# Side-chain preferences of a minibinder against a Thermoprotei phosphatase

A tryptophan near the N terminus of the target, a phosphatase from Thermoprotei, marks a site that combines aliphatic side chains, a strand edge and charged loops. The sequence shown may be a single domain of the enzyme.

Target sequence: MAEKWRLYAFDFDGTLVDNYSSLPNVWKKIGESLGLKKKDLELFVKYVLGENDIGKWTRNALAKIGRKNLILMKNCNNSLLENRVSRTIILPCAKEILEKLKIKAISLPAYHAPMGIRSMKRRRIVHSGLSLYFNDIIVAGEDVSSKSEAMDVLARKYNYSRKSCVLIDDKPVPINEVSMSGFSTIKIDST

Starting 65-residue binder: MDEDLSPEEVLELLLRFARARRRYFLRVYREMKSEDGRYEFFDEYARVMKDMFGGSGDLIRFRRR

A model of the two together, with the target as the first chain:
């Protein structure tokens, strides 16, 4: 085999952990804590799950059901953080893979696409217990603007060729972006 | 000194991981569908999961030769 892989950058959500399957129940609990019941609660959860404007999930969902007066957005975001941290499920065999890849000078960054509150992503990685497997944690939207930029930072830090740095990710856009920049990529599909 | 894994060995480990990961998400998806009528808006969640994990049907995809 001609090419040697030196650095393995992993995406977090959807790749190493499941932090999505609990979201309906997390948002249901938040809605209940706001006093929402029956139809209002169902609509709240529906609208928040469909909301693309991260950071305004609760505000926009409450506005859509005519309950904007219930906005305690900081408290709702804090509750989301605590529930996501406590309900992050490490996927089967994830630790086993990470153990085998970090034996030497291999750097295993936990790499995130922007989602949620910026500092929350680092806290979720640390509280998951997976941070112990990584030399570097680079969060898109905090440290760099893109996963391609994160891969460049890592390659330069360790003086590795782009082809020896591998992104493992379940999402097609980051995979295409990073691959077009000359890095190695492995896309993991669920279906 | 400890052995570095070859790309082929890494791909084999990732394929095993991807199979376990796929089984996990399929189980979660089926469990959520069996509770339909309880949370009708879970259709939107199922769409998000499909879009997020959707693909050509390949279990993993790596750069072709």
């Amino acid at each position: 085999m001609a090419e040697k892989w030196r650095l393995y950058a992993f995406d977090f959500d959807g790749t190493l952990v499941d932090n999505y399957s609990s979201l309906p129940n997390v948002w249901k609990k938040i809605g209940e804590s706001l006093g929402l019941k029956k139809k209002d609660l169902e609509l709240f959860v529906k609208y928040v799950l469909g909301e693309n404007d991260i950071g305004k999930w609760t505000r926009n969902a409450l506005a859509k059901i005519g309950r904007k007066n219930l906005i305690l957005m900081k408290n709702c975001n804090n509750s989301l953080l605590e529930n996501r941290v406590s309900r992050t499920i490490i996927l089967p065999c994830a630790k086993e893979i990470l153990e085998k890849l970090k034996i030497k000078a291999i750097s295993l960054p936990a790499y995130h696409a922007p989602m949620g509150i910026r500092s929350m992503k680092r806290r979720r990685i640390v509280h998951s217990g997976l941070s112990l497997y990584f030399n570097d944690i680079i969060v898109a939207g905090e440290d760099v603007s893109s996963k391609s930029e994160a891969m460049d930072v890592l390659a330069r830090k360790y003086n590795y060729s782009r082809k020896s740095c591998v992104l493992i990710d379940d999402k097609p856009v980051p995979i295409n972006e990073v691959s077009m920049s000359g890095f190695s990529t492995i896309k993991i599909d669920s279906t | 000194m400890d052995e570095d894994l070859s790309p082929e060995e890494v791909l084999e480990l990732l394929l095993r991981f991807a199979r376990a990961r796929r089984r996990y998400f399929l189980r979660v998806y089926r469990e959520m569908k069996s509770e339909d009528g309880r949370y009708e808006f879970f259709d939107e969640y199922a769409r998000v999961m499909k879009d997020m994990f959707g693909g050509s049907g390949d279990l993993i995809r790596f750069r072709r030769r």

All structures and binding effects here are computed predictions, and experiments might show otherwise. Each round mutates the reference, meaning the best binder up to that point.

## Helix 1 and the binder strand

Round 1 tests p.Leu14Val/p.Glu44Gln. Leu14, in binder helix 1, lies against target Ile97, Ile168 and Ile186, while Glu44 in helix 2 has no stable partner. Predicted binding is essentially unchanged, and the reference stays. Val14 trades target Ile168 for Ile188, and Gln44 remains free, suggesting that this isoleucine cluster accepts a smaller hydrophobic residue.

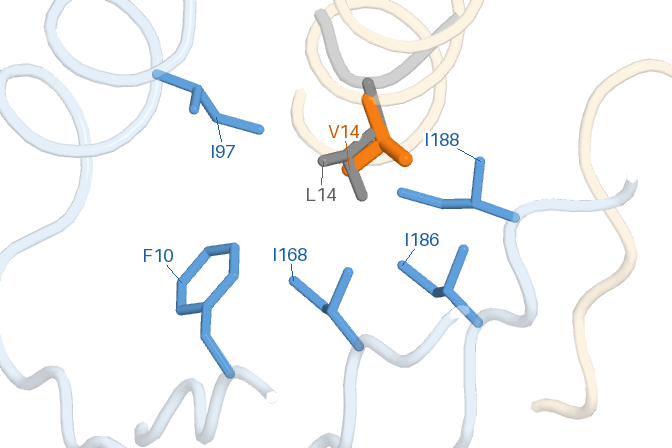
Mutation p.Leu14Val, with the old side chain gray, the new one orange, and target residues including Ile97, Ile168, Ile186 and Ile188 blue. Throughout, dashed lines are the polar contacts of just the one model drawn; the description keeps to bonds found in a majority of the models.

Round 2 places p.Val10Thr/p.Arg21Gln in helix 1. Val10 touches target Trp5 and Tyr8; Arg21 forms a salt bridge with target Asp170, hydrogen-bonds to the Gly14 backbone and meets Leu91 and Ile188. The calculation disfavors the pair, which is dropped. In a shifted pose, Thr10 keeps both aromatic partners, while Gln21 bonds to the target Thr15 backbone. The lost salt bridge is a plausible cause, although added polarity at position 10 may contribute.

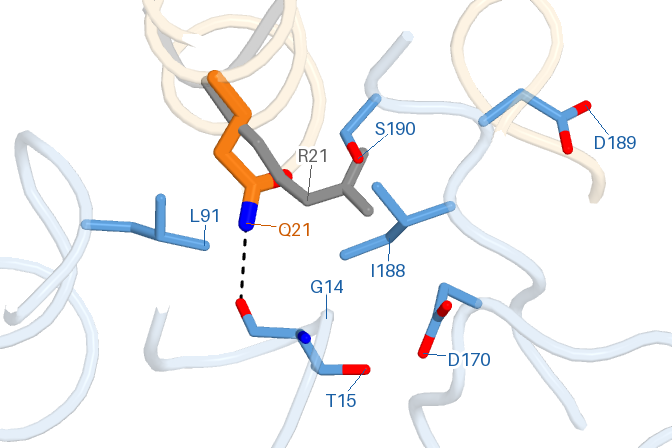
Mutation p.Arg21Gln near target Gly14, Thr15, Leu91 and Asp170.

In round 3, p.Leu11Met replaces a helix 1 leucine resting on target Trp5 and Ile186. By the model, the variant is about as likely to bind, so leucine stays. Methionine reaches the same partners despite a shift in pose, consistent with a similar hydrophobic role.

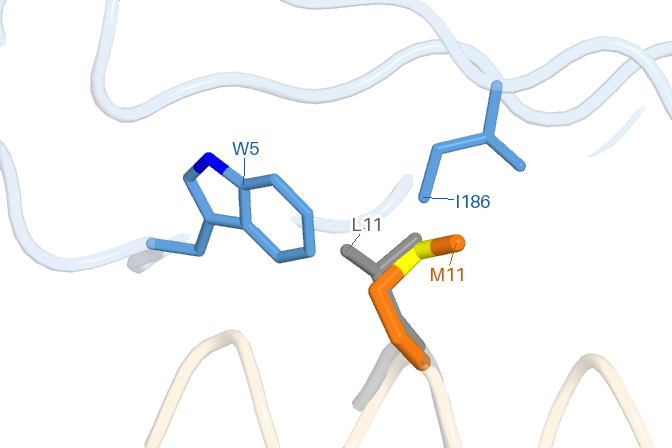
Mutation p.Leu11Met with target Trp5 and Ile186.

Round 4 makes p.Phe62Asn in the binder strand, where phenylalanine grazes target Thr185 and Ile186. The calculation is indifferent, and the reference stands. Asn62 has no persistent contact, but the ring probably contributes little in this pose.

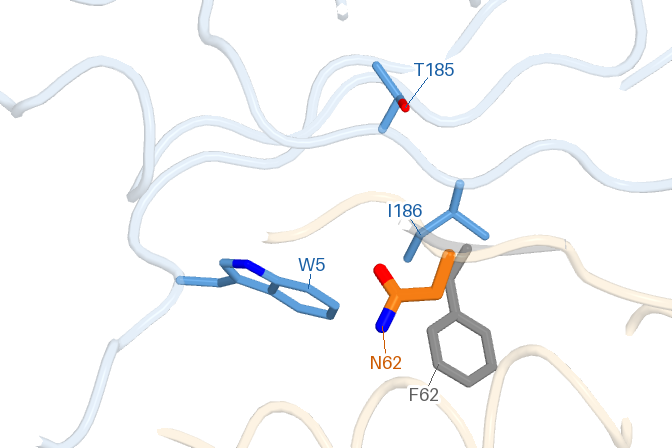
Mutation p.Phe62Asn with target Trp5, Thr185 and Ile186.

Round 5 introduces p.Phe17Ser/p.Ala20Val into helix 1. Phe17 covers target Leu91, Pro92, Cys93, Ala94, Ile97 and Ile188, and Ala20 brushes Pro92 and Cys93. The pair is predicted to diminish binding and is discarded. Val20 engages its neighbors more fully, but Ser17 retains only target Cys93 and Ile97. The pose shifts, and binder Arg21 loses its salt bridge. Serine likely leaves the hydrophobic patch underfilled, though the two effects are not separated.

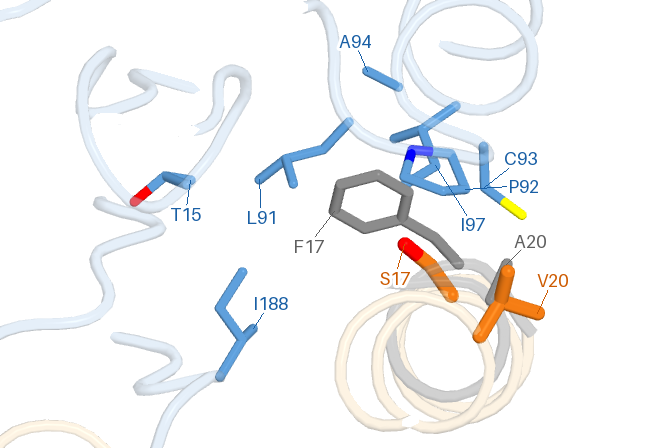
Mutations p.Phe17Ser/p.Ala20Val beside target Leu91, Pro92, Cys93, Ala94 and Ile97.

## The helices and their adjoining loops

Round 6 combines p.Ala18Tyr/p.Tyr39Trp. Ala18 in helix 1 lightly contacts target Ile188, and loop residue Tyr39 lacks a lasting partner. Predicted binding stays about level, and neither is kept. Tyr18 meets target Ile168 and Ile188, while Trp39 reaches target Lys28, Leu41, Glu42 and Val45, hydrogen-bonding to Glu42. The pose moves, however, and contacts lost by binder Phe17 and Arg21 may offset these gains.

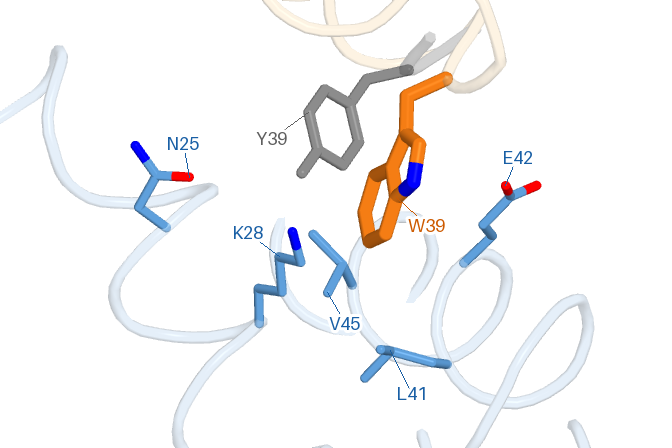
Mutation p.Tyr39Trp with target Lys28, Leu41, Glu42 and Val45.

Round 7 tests p.Phe42Ile/p.Gly55Arg. Binder Phe42 in helix 2 has no regular contact, and loop residue Gly55 skims target Thr191. The pair is neither favored nor disfavored, leaving the reference in place. In a shifted pose, Ile42 touches target Pro24, Arg55 is unengaged, and binder Tyr45 leaves target Tyr20, possibly an even exchange.

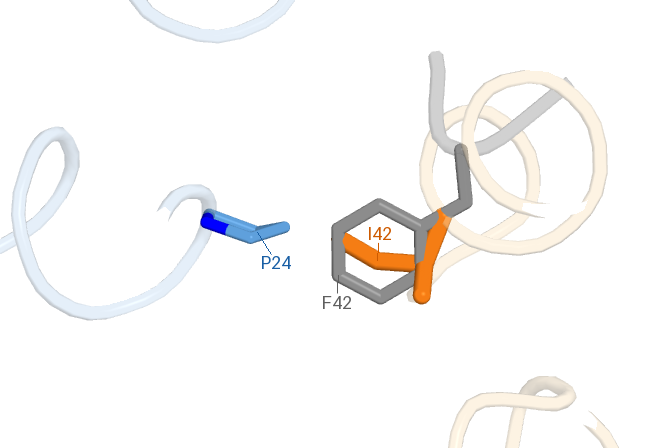
Mutation p.Phe42Ile with target Pro24.

## The strand edge, the tail and helix 2

Round 8 makes p.Arg61Glu, at a strand position whose backbone hydrogen-bonds to that of target Lys187. This mutation is predicted to boost binding and enters the reference. The backbone bond persists, and salt bridges appear elsewhere: binder Asp4 with target Lys102, and binder Arg21 and Arg22 with target Asp189. Reversing the charge may relieve repulsion near Lys187, although Glu61 shows no salt bridge of its own.

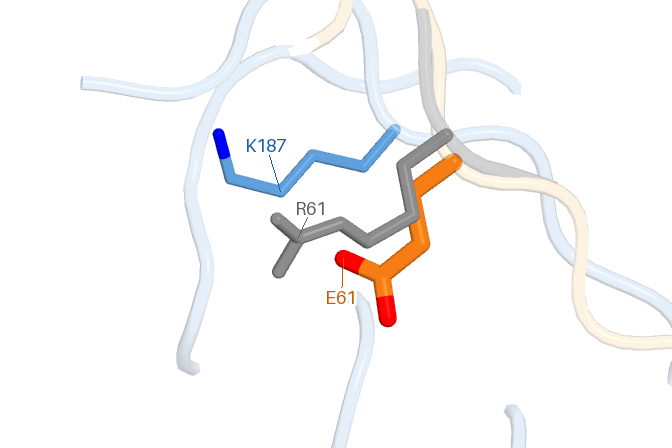
Mutation p.Arg61Glu with target Lys187.

In round 9, p.Phe53Tyr/p.Arg64Val alters a helix 2 ring lying on target Tyr20 and a tail arginine paired with target Glu3. The model finds binding about equally likely, and neither is retained. Tyr53 keeps its partner, while Val64 meets target Met1 and Trp5, so hydrophobic contact perhaps compensates for the salt bridge.

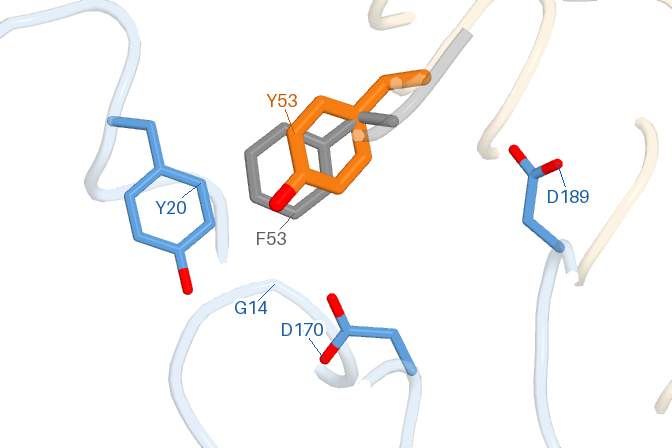
Mutation p.Phe53Tyr with target Gly14, Tyr20, Asp170 and Asp189.

## The patch around target Cys93

Round 10 introduces p.Phe17Tyr/p.Arg65Ala. Phe17 sits on target Leu91 through Ala94 and Ile97; terminal Arg65 hydrogen-bonds to target Ser179 and Ser184 and lies along Gly182 and Phe183. The calculation favors the pair, and both are carried forward. Tyr17 keeps most of the patch and adds a hydrogen bond to the target Thr15 backbone. Ala65 preserves the backbone bond to target Ser184 and touches Lys163 and Phe183. The tyrosine hydroxyl may help anchor the ring, but neither mutation can be credited alone.

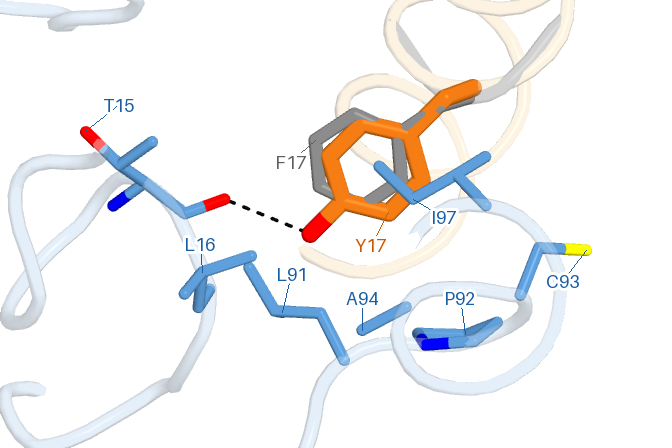
Mutation p.Phe17Tyr with target Thr15, Leu91, Cys93, Ala94 and Ile97.

Round 11 applies p.Tyr17Pro to that same ring, which links the patch to target Thr15. By the model, this variant is far less likely to bind, and tyrosine stays. Pro17 reaches only target Cys93 and Ile97, as serine does. Lost aromatic coverage probably matters in both cases, and proline, lacking an amide hydrogen, may also disturb helix 1.

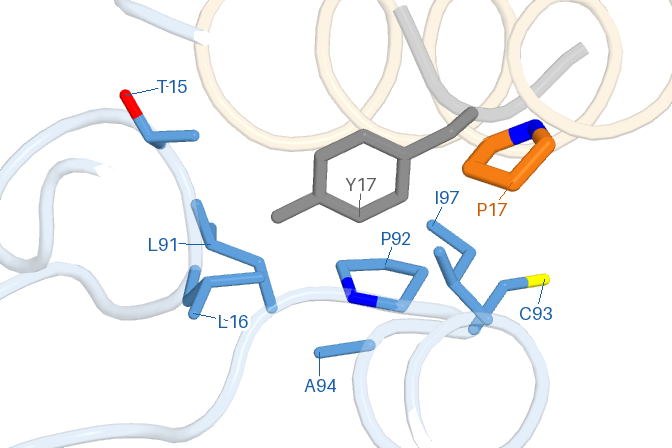
Mutation p.Tyr17Pro with target Thr15, Leu91, Cys93, Ala94 and Ile97.

## The flanks of the interface

Round 12 tests p.Tyr39Phe/p.Phe41Pro. Binder Tyr39 now contacts target Lys28, Lys38, Leu41 and Glu42, while binder Phe41 meets target Pro24, Lys28, Glu42, Val45 and Lys46. Predicted binding hardly moves, and the reference holds. Phe39 exchanges target Lys38 for Val45, and Pro41 keeps target Glu42, Val45 and Lys46. Proline is plausibly tolerated here because it falls in the first turn of helix 2.

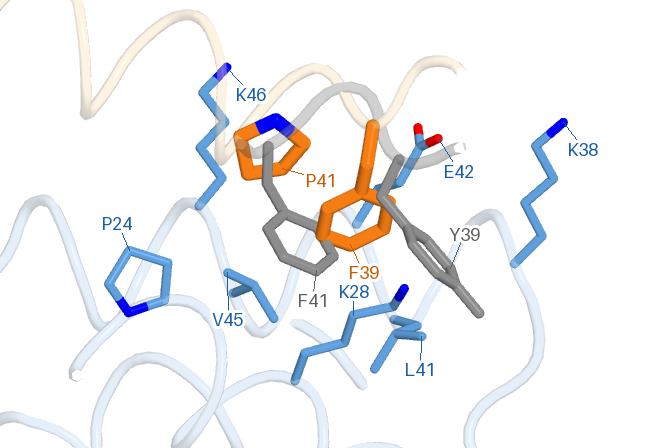
Mutations p.Tyr39Phe/p.Phe41Pro with target Lys28, Glu42, Val45 and Lys46.

In round 13, p.Pro7Ile changes a residue at the start of helix 1 that touches target Glu3 and Trp5. The calculation shows no preference, so proline remains. Ile7 adds a backbone hydrogen bond to target Glu3 and contact with Lys4. Losses nearby, including the salt bridge from binder Asp4 to target Lys4, may cancel the benefit.

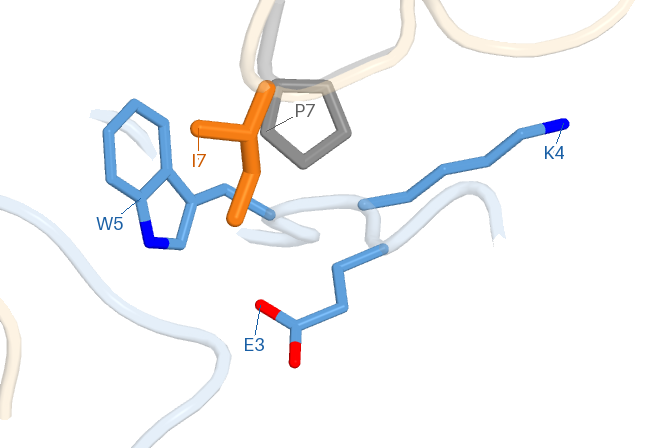
Mutation p.Pro7Ile with target Glu3, Lys4 and Trp5.

Round 14 makes p.Leu11Ile at the helix 1 contact with target Trp5 and Ile186. Binding is predicted to be similar, and the mutation is not adopted. Ile11 retains only Trp5; together with the methionine result, this suggests latitude in hydrophobic shape.

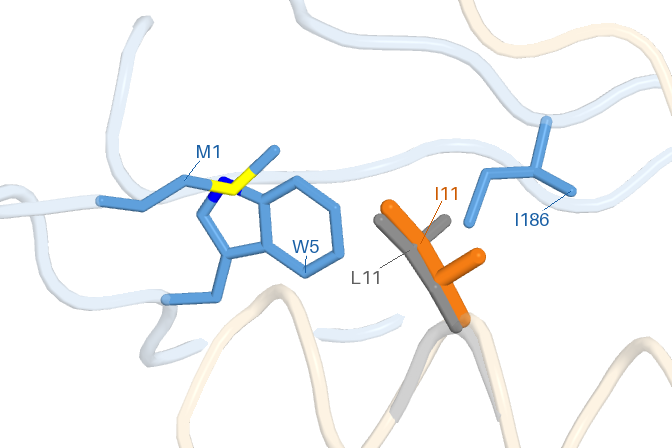
Mutation p.Leu11Ile with target Met1, Trp5 and Ile186.

Round 15 tests p.Leu59Pro in the loop before the binder strand, where leucine shares a backbone hydrogen bond with target Asp189. The model rates binding about as likely, and leucine is kept. The bond survives, presumably because it uses the binder carbonyl, which proline also supplies.

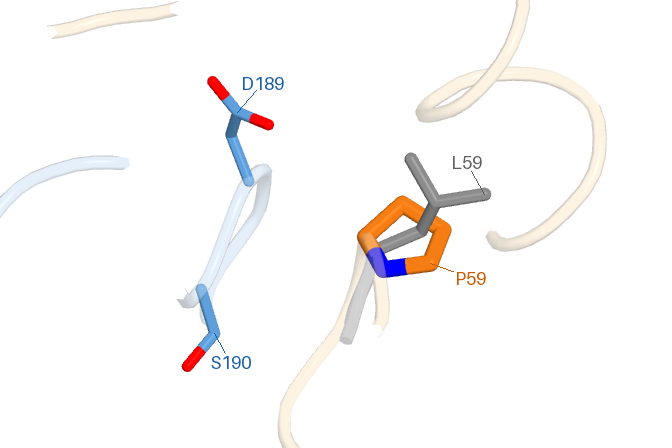
Mutation p.Leu59Pro with target Asp189 and Ser190.

## The interface as a whole

The best design carries p.Phe17Tyr/p.Arg61Glu/p.Arg65Ala. The calculation strongly favors it over the start, and its interface is predicted with confidence.

Final sequence: MDEDLSPEEVLELLLRYARARRRYFLRVYREMKSEDGRYEFFDEYARVMKDMFGGSGDLIEFRRA

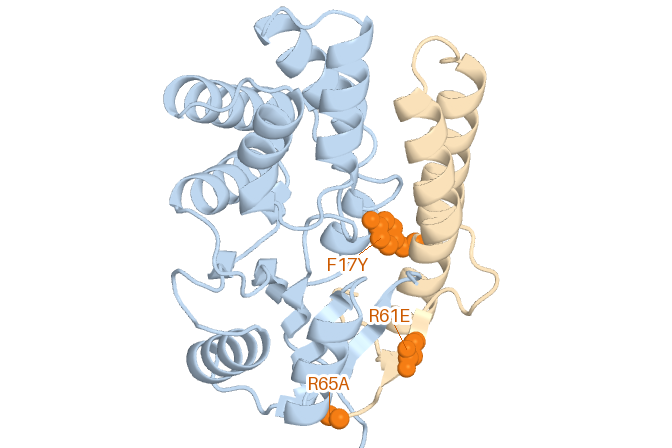
The final complex, with the target pale blue, the binder pale orange and side chains that differ from the start as orange spheres.

The predictions favor a helix that presents hydrophobic residues at positions 10, 11 and 14 to the surface around target Trp5 and Ile186, with some freedom of shape at 11 and 14. Position 17 is best served by an aromatic ring over target Leu91, Cys93, Ala94 and Ile97, with tyrosine also reaching the Thr15 backbone. Arginine appears preferred at 21, opposite target Asp170, although that evidence comes from a paired mutation.

Along the strand, the calculations favor backbone pairing with glutamate rather than arginine at 61, beside target Lys187, and alanine suffices at 65. Extra contacts on the flanks bring no clear predicted gain. The changes to avoid are proline at 17 and, less certainly, a small polar residue there or loss of the positive charge at 21.